# Side-chain swaps in a minibinder against the Alistipes UPF0102 protein DWW79_12290

A phenylalanine on a helix sits at the centre of this site on DWW79_12290, a UPF0102 protein from Alistipes. A 68-residue minibinder lays its second helix across the ring. All structures and outcomes here are computed, with changes in binding taken from a model's assessment of each predicted interface rather than from measurement.

Target sequence: MSSIRIGQRGEEIAARFLLSEGFDLLHRNWRSGRYELDIVARKEGVLHIVEVKSRKADGLTAPEEAMTRKKFNALFRAAQQYVALYRIDADTQFDLIAVDLLPDSTHRLRYIPNAMVPRW

Starting binder sequence: MTREEQKEVLRKMREAIENGEDHLEIRINYKEDGDVTDEEFYRFWMGVLYLIGIFYRARKKRLARAAQ

Structure prediction before any mutation:
Amino acid sequence: MSSIRIGQRGEEIAARFLLSEGFDLLHRNWRSGRYELDIVARKEGVLHIVEVKSRKADGLTAPEEAMTRKKFNALFRAAQQYVALYRIDADTQFDLIAVDLLPDSTHRLRYIPNAMVPRW
Amino acid sequence: MTREEQKEVLRKMREAIENGEDHLEIRINYKEDGDVTDEEFYRFWMGVLYLIGIFYRARKKRLARAAQ
Repeated sequence: MSSIRIGQRGEEIAARFLLSEGFDLLHRNWRSGRYELDIVARKEGVLHIVEVKSRKADGLTAPEEAMTRKKFNALFRAAQQYVALYRIDADTQFDLIAVDLLPDSTHRLRYIPNAMVPRW
Repeated sequence: MTREEQKEVLRKMREAIENGEDHLEIRINYKEDGDVTDEEFYRFWMGVLYLIGIFYRARKKRLARAAQ
């Protein structure tokens, strides 16, 4: 499976999960110029900017990579553009969904709310 | 972005809210060579998003009252 198809499959799995958890999906693969957001959702008056990480895996858990300041900057720029463009009047939260695509065509999903908050 | 630039952005946003402005212009220097800590960086961006939400909530209330 190509890297493009891995990403598409993982995003579809993430979108189904969010719907099953009662989220309202506002946008998928949102683009405005150079800004990109994977999934934008809303639940209980909170806007969720959800990043989706997908990979092929052998069923073993690997350590999560630390989010760099550069990656945070890019994500905040895109989120800022989104909330300004649509005049969002809700608080914003950044979440991560990690999807492992397993060899038997099943998947493992981890939902990590507030994943972009530095740990202090 | 520098600590002083962060303060100026937030000051202008609060001023726009206080003055009841109809438009919010945000000019942010995205260069990574500033003097802020990672905590200050995170708090700044979450603060910006929070103030945008406050601005549009206040704007919505003002426009609703003006329509009465």

At the start, binder residues Phe41, Tyr42, Trp45, Met46 and Leu49 surround that ring, the target's Phe76. Each variant is made from the best design so far and compared with it, and a swap is carried forward only if it brings a predicted gain.

## p.Glu32Gln

The swap p.Glu32Gln gives a large predicted loss. Glu32, in a binder loop, rests against the target's Lys70, and with glutamine the binder cannot be placed reliably. The two side chains are similar in size, which suggests that the negative charge near the lysine matters.

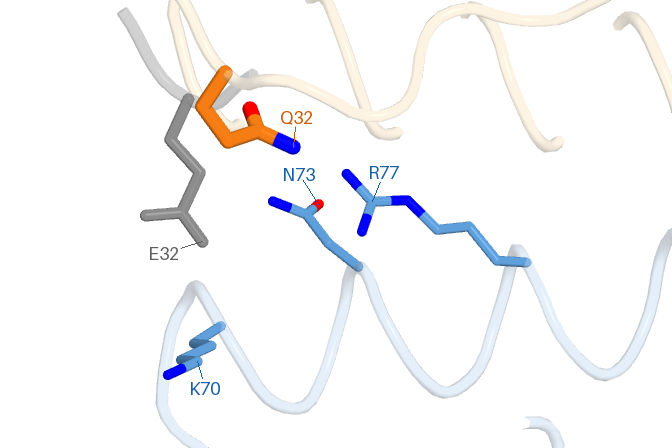
The p.Glu32Gln swap, with the old side chain in gray, the new one in orange, and target Lys70, Asn73 and Arg77 in blue. Only one of the repeated predictions is pictured each time, with dashes for its possible hydrogen bonds; a bond that most other predictions lack is treated as absent in the text.

## p.Leu49Arg

Predicted binding is far weaker with p.Leu49Arg. From the binder's second helix, Leu49 nestles among target Phe76, Gln80, Val83, Thr92 and Phe94. The arginine variant has no dependable pose, probably because this largely nonpolar patch cannot accommodate a long, charged side chain.

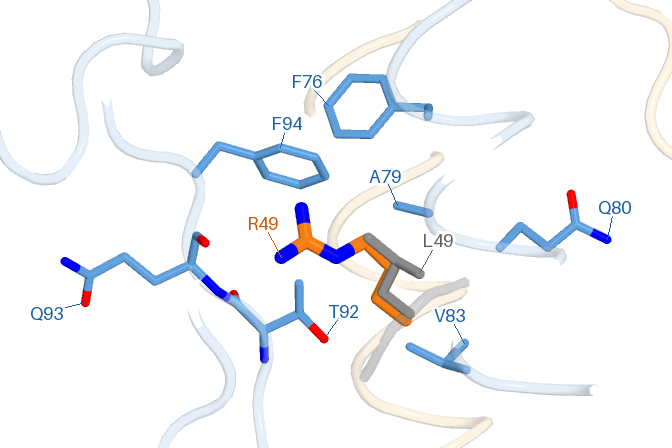
The p.Leu49Arg variant overlaid on the earlier pose, near target Phe76, Val83 and Phe94.

## p.Phe41Ile

With p.Phe41Ile, predicted binding is about the same. Phe41, in the second helix, touches target Arg69, Phe72, Asn73 and Phe76, whereas isoleucine reaches only Arg69 and Phe72. Binder Trp45 gains a hydrogen bond to target Asn73, but binder Tyr30 loses its backbone hydrogen bond to that residue, and some packing against target Lys70 and Trp120 goes too. These changes may cancel out.

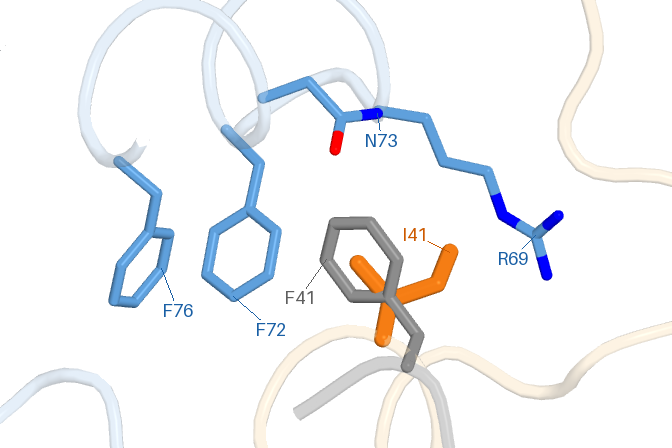
The p.Phe41Ile swap beside target Arg69, Phe72, Asn73 and Phe76.

## p.His23Glu

A predicted gain comes with p.His23Glu, which is carried forward. The loop histidine has no lasting contact with the target, while glutamate forms a salt bridge with target Arg87, the likely source of the gain. Elsewhere, binder Leu49 trades target Val83 for Ala79, and binder Tyr42 leaves target Trp120.

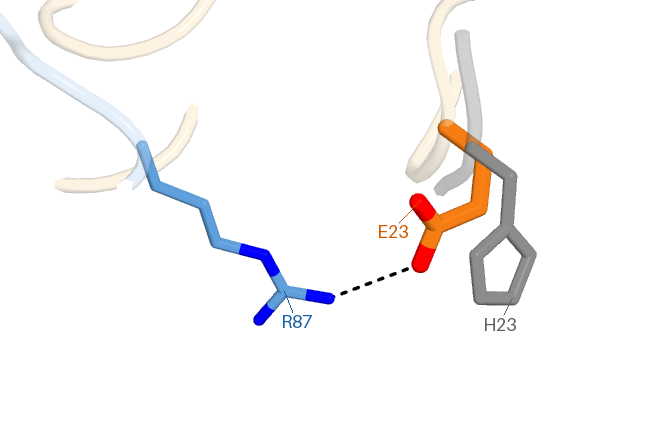
The p.His23Glu swap with target Arg87.

## p.Ile52Gln

Added to p.His23Glu, p.Ile52Gln produces a large predicted loss. Ile52, in the second helix, lies against target Val83, a natural pairing of nonpolar side chains. The glutamine variant yields no trustworthy complex, so there are no new contacts to explain why it fares badly in this background.

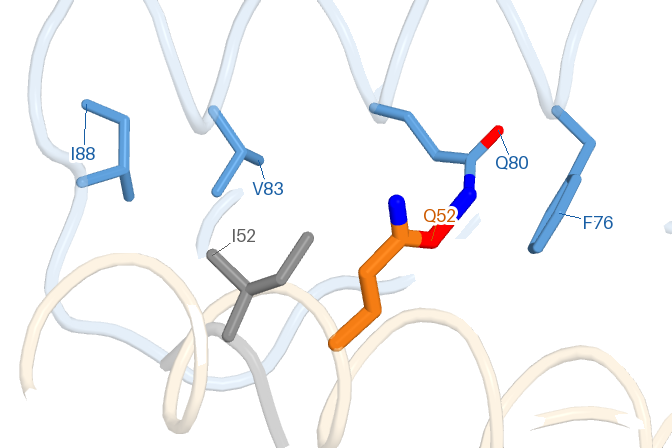
The p.Ile52Gln swap among target Phe76, Gln80, Val83 and Ile88.

## p.Thr37Ile

Predicted binding is weaker with p.Thr37Ile. The loop threonine only grazes target Arg69, while isoleucine settles against target Met67, Thr68, Arg69, Phe72 and Pro118. However, binder Tyr30 gives up target Arg77 and Gln80 for a hydrogen bond to Arg69, and binder Tyr42 leaves target Phe76. The extra packing at the edge seems to cost more valuable contacts at the centre.

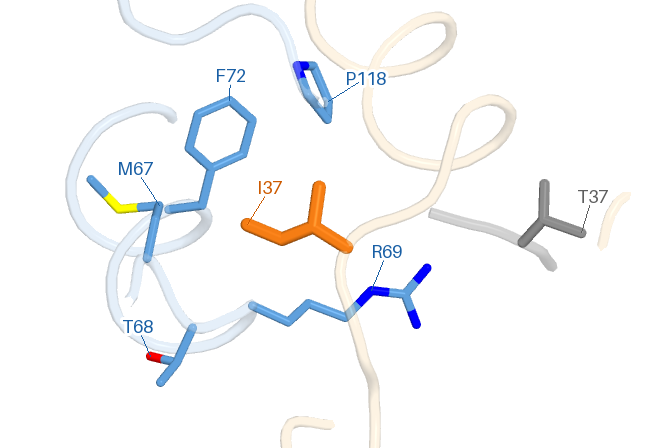
The p.Thr37Ile swap near target Met67, Arg69, Phe72 and Pro118, with the old binder overlaid on the new pose.

## p.Phe41Val

Predicted binding is stronger with p.Phe41Val, and the best design so far becomes p.His23Glu/p.Phe41Val. Valine keeps only target Phe72 from the ring's former partners, and binder Trp45 gains a hydrogen bond to target Asn73. A smaller side chain may let the tryptophan settle in. Isoleucine also allows this bond, in the starting background, but with losses elsewhere that valine does not show.

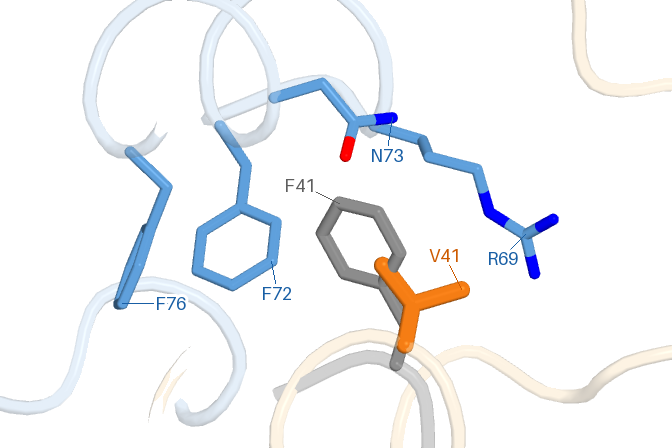
The p.Phe41Val swap beside target Arg69, Phe72, Asn73 and Phe76.

## p.Asp38Asn

The p.Asp38Asn variant shows a predicted loss. Asp38, at the start of the second helix, forms a salt bridge with target Arg69. Asparagine makes a hydrogen bond there instead, and also leans on target Trp120 and bonds to its backbone. These neutral contacts apparently do not make up for the charge pair.

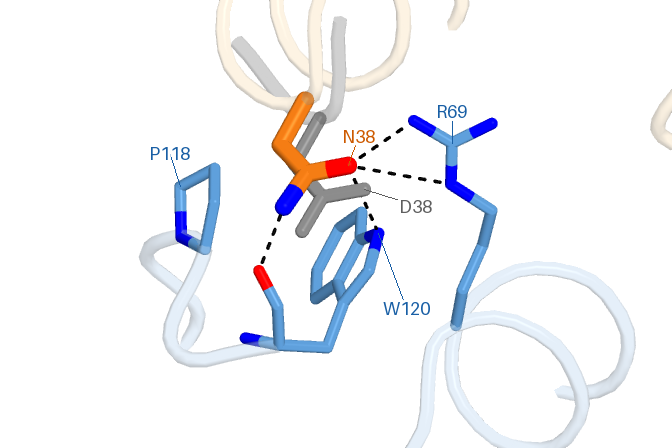
The p.Asp38Asn swap with target Arg69, Pro118 and Trp120.

## p.Val41Thr

The swap p.Val41Thr weakens predicted binding. Threonine has valine's shape, with a hydroxyl replacing a methyl. It loses the contact with target Phe72 and only brushes Asn73, while binder Trp45 comes away from target Gln80. Since size hardly changes, polarity is the likely cause.

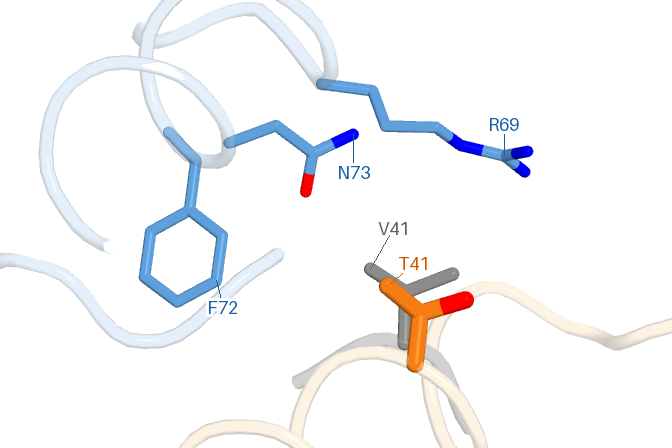
The p.Val41Thr swap near target Arg69, Phe72 and Asn73.

## p.Arg59Gln

A predicted loss follows p.Arg59Gln. Arg59, late in the second helix, lies close to target Arg87, and glutamine removes that meeting of positive charges while keeping only a glancing contact. Yet the salt bridge from binder Glu23 to target Arg87 disappears, as does binder Val41's contact with target Phe72. The binder's arginine may help hold the neighbouring charged groups in position.

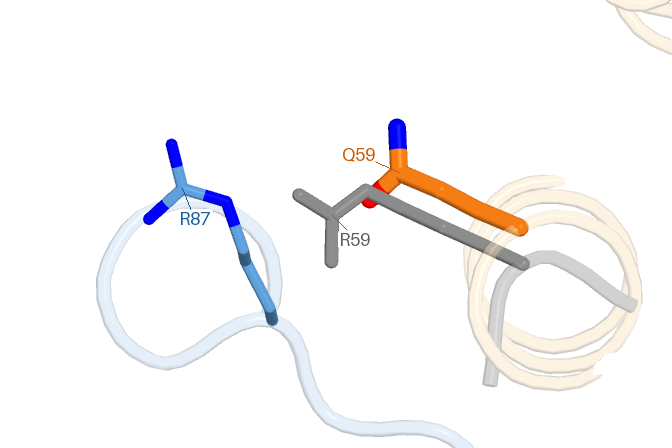
The p.Arg59Gln swap next to target Arg87.

## p.Val41Ser

With p.Val41Ser, predicted binding is far weaker. Serine makes a hydrogen bond to target Asn73, but both this position and binder Tyr42 lose touch with target Phe72. Taken with threonine, this suggests that the position needs nonpolar surface, for which a hydrogen bond is a poor substitute.

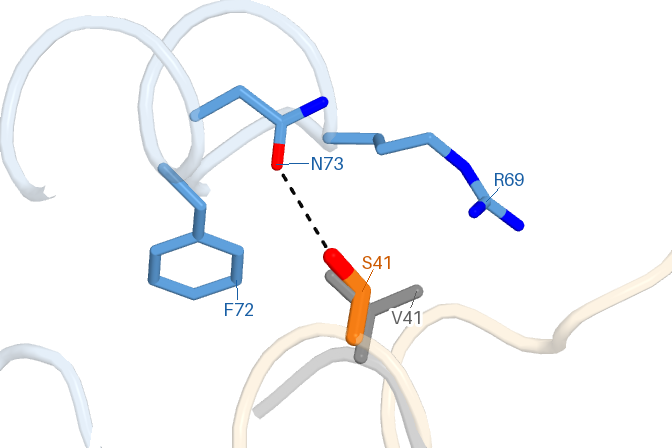
The p.Val41Ser swap near target Arg69, Phe72 and Asn73.

## p.Thr37Tyr

The predicted loss from p.Thr37Tyr is large. Threonine makes only passing contact with target Arg69, and with tyrosine the binder's placement becomes uncertain. Both larger residues tried here do worse, so this loop position may have little room for extra bulk.

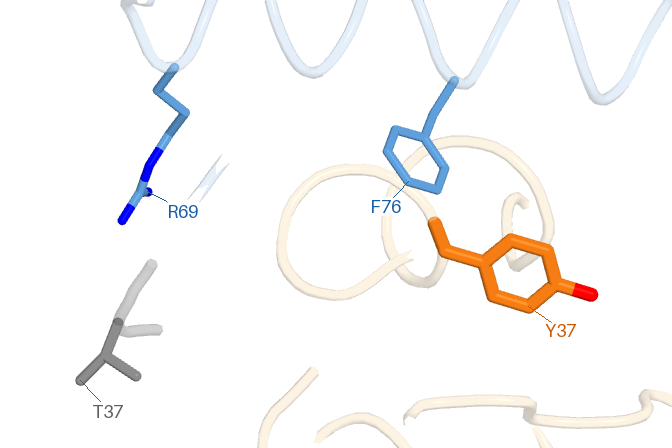
The p.Thr37Tyr variant overlaid on the earlier pose, with target Arg69 and Phe76.

## p.Ile52Gln on p.His23Glu/p.Phe41Val

In this background, p.Ile52Gln brings a large predicted gain and is carried forward. Glutamine keeps isoleucine's contact with target Val83 and adds a hydrogen bond to the backbone of target Gln80. Binder Tyr56 now reaches target Val83 and Ala84, and binder Val41 meets target Arg69.

This variant differs from the earlier p.Ile52Gln variant only in having valine rather than phenylalanine at binder position 41. The smaller residue, about three turns away, may let the helix sit so that the glutamine's amide finds a partner.

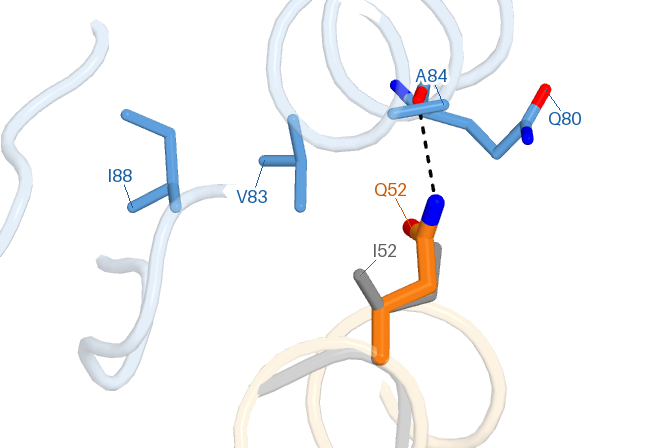
The p.Ile52Gln swap among target Gln80, Val83, Ala84 and Ile88.

## p.Gly34Asp

The swap p.Gly34Asp leaves predicted binding essentially unchanged, so glycine stays. Neither residue makes a consistent contact with the target from this loop. Binder Arg57 loses its salt bridge with target Asp91, at no evident cost.

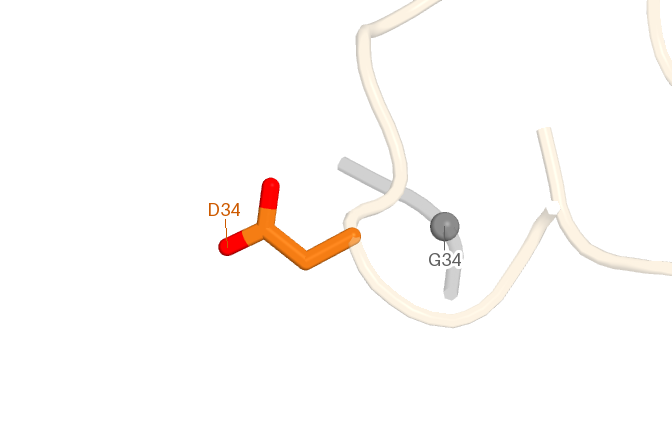
The p.Gly34Asp swap, with the old binder overlaid on the new pose and no target residue near enough to draw.

## p.Glu39Val

Predicted binding is much weaker after p.Glu39Val. Early in the second helix, Glu39 lies against target Trp120 and forms a hydrogen bond with it. The valine variant has no reliable pose. Its side chain cannot make that bond and is less suited to a helix, and either could contribute.

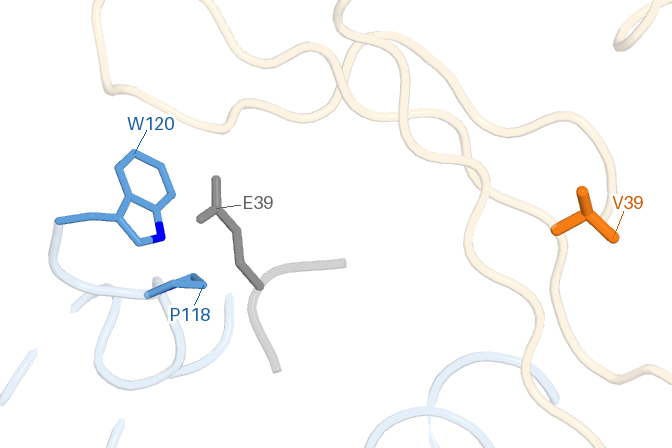
The p.Glu39Val variant overlaid on the earlier pose, beside target Pro118 and Trp120.

## p.Tyr50Arg

Predicted binding holds about level with p.Tyr50Arg, and tyrosine stays. Tyr50, in the second helix, just skims target Asp91, and arginine finds no steady partner. A positive charge near this aspartate does not by itself produce a salt bridge.

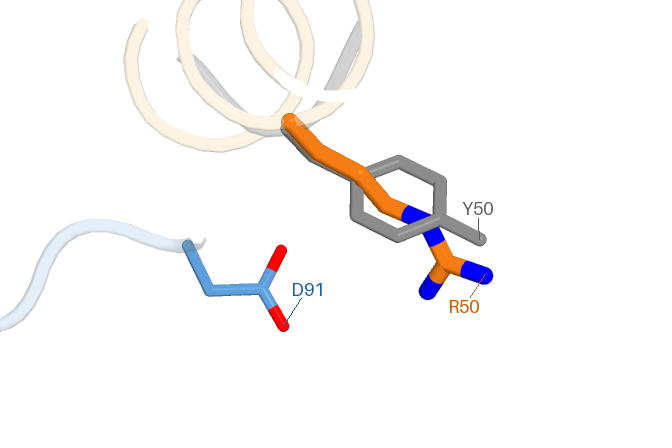
The p.Tyr50Arg swap with target Asp91.

## p.Glu32Arg

The charge reversal p.Glu32Arg gives a large predicted loss. In the best design so far, Glu32 touches target Lys70 and also accepts a hydrogen bond from target Asn73. Arginine leaves the pose unresolved, plausibly through repulsion from target Arg69 and Lys70. As with glutamine, the result points to a need for negative charge.

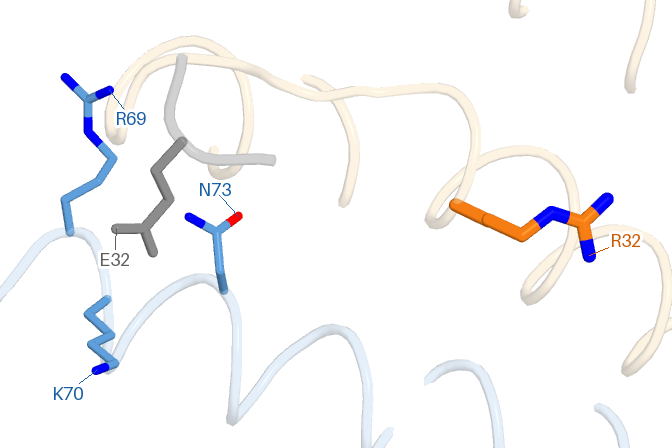
The p.Glu32Arg variant overlaid on the earlier pose, near target Arg69, Lys70 and Asn73.

## p.His23Glu/p.Phe41Val/p.Ile52Gln

The best design overall is p.His23Glu/p.Phe41Val/p.Ile52Gln. Its interface is modelled with confidence, and its predicted binding is far stronger than that of the starting design.

Final binder sequence: MTREEQKEVLRKMREAIENGEDELEIRINYKEDGDVTDEEVYRFWMGVLYLQGIFYRARKKRLARAAQ

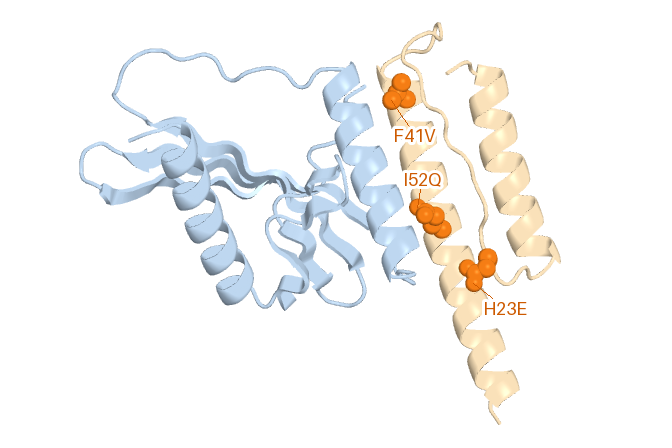
The whole complex, with the target in pale blue, the binder in pale orange, and the side chains of p.His23Glu/p.Phe41Val/p.Ile52Gln as orange spheres.

## What this target wants from a binder

The predictions favor a nonpolar helix face, with binder Tyr42, Trp45, Met46 and Leu49 covering target Phe76 and its surroundings, although only Leu49 among these is tested by a swap. Binder position 41 does best with a small, nonpolar valine. With that valine present, position 52 favors a glutamine that bonds to the backbone of target Gln80.

Around this core, the predictions favor acidic binder residues: Glu23 for target Arg87, Glu32 for target Lys70 and Asn73, Asp38 for target Arg69, and Glu39 for target Trp120. They also favor keeping binder Arg59 despite the like charge nearby. Binder positions 34 and 50 tolerate the swaps tried.

In the binder, the predictions argue against arginine at 49, polar side chains at 41, added bulk at 37, removal of the acids at 32, 38 and 39, and glutamine at 52 while phenylalanine remains at 41.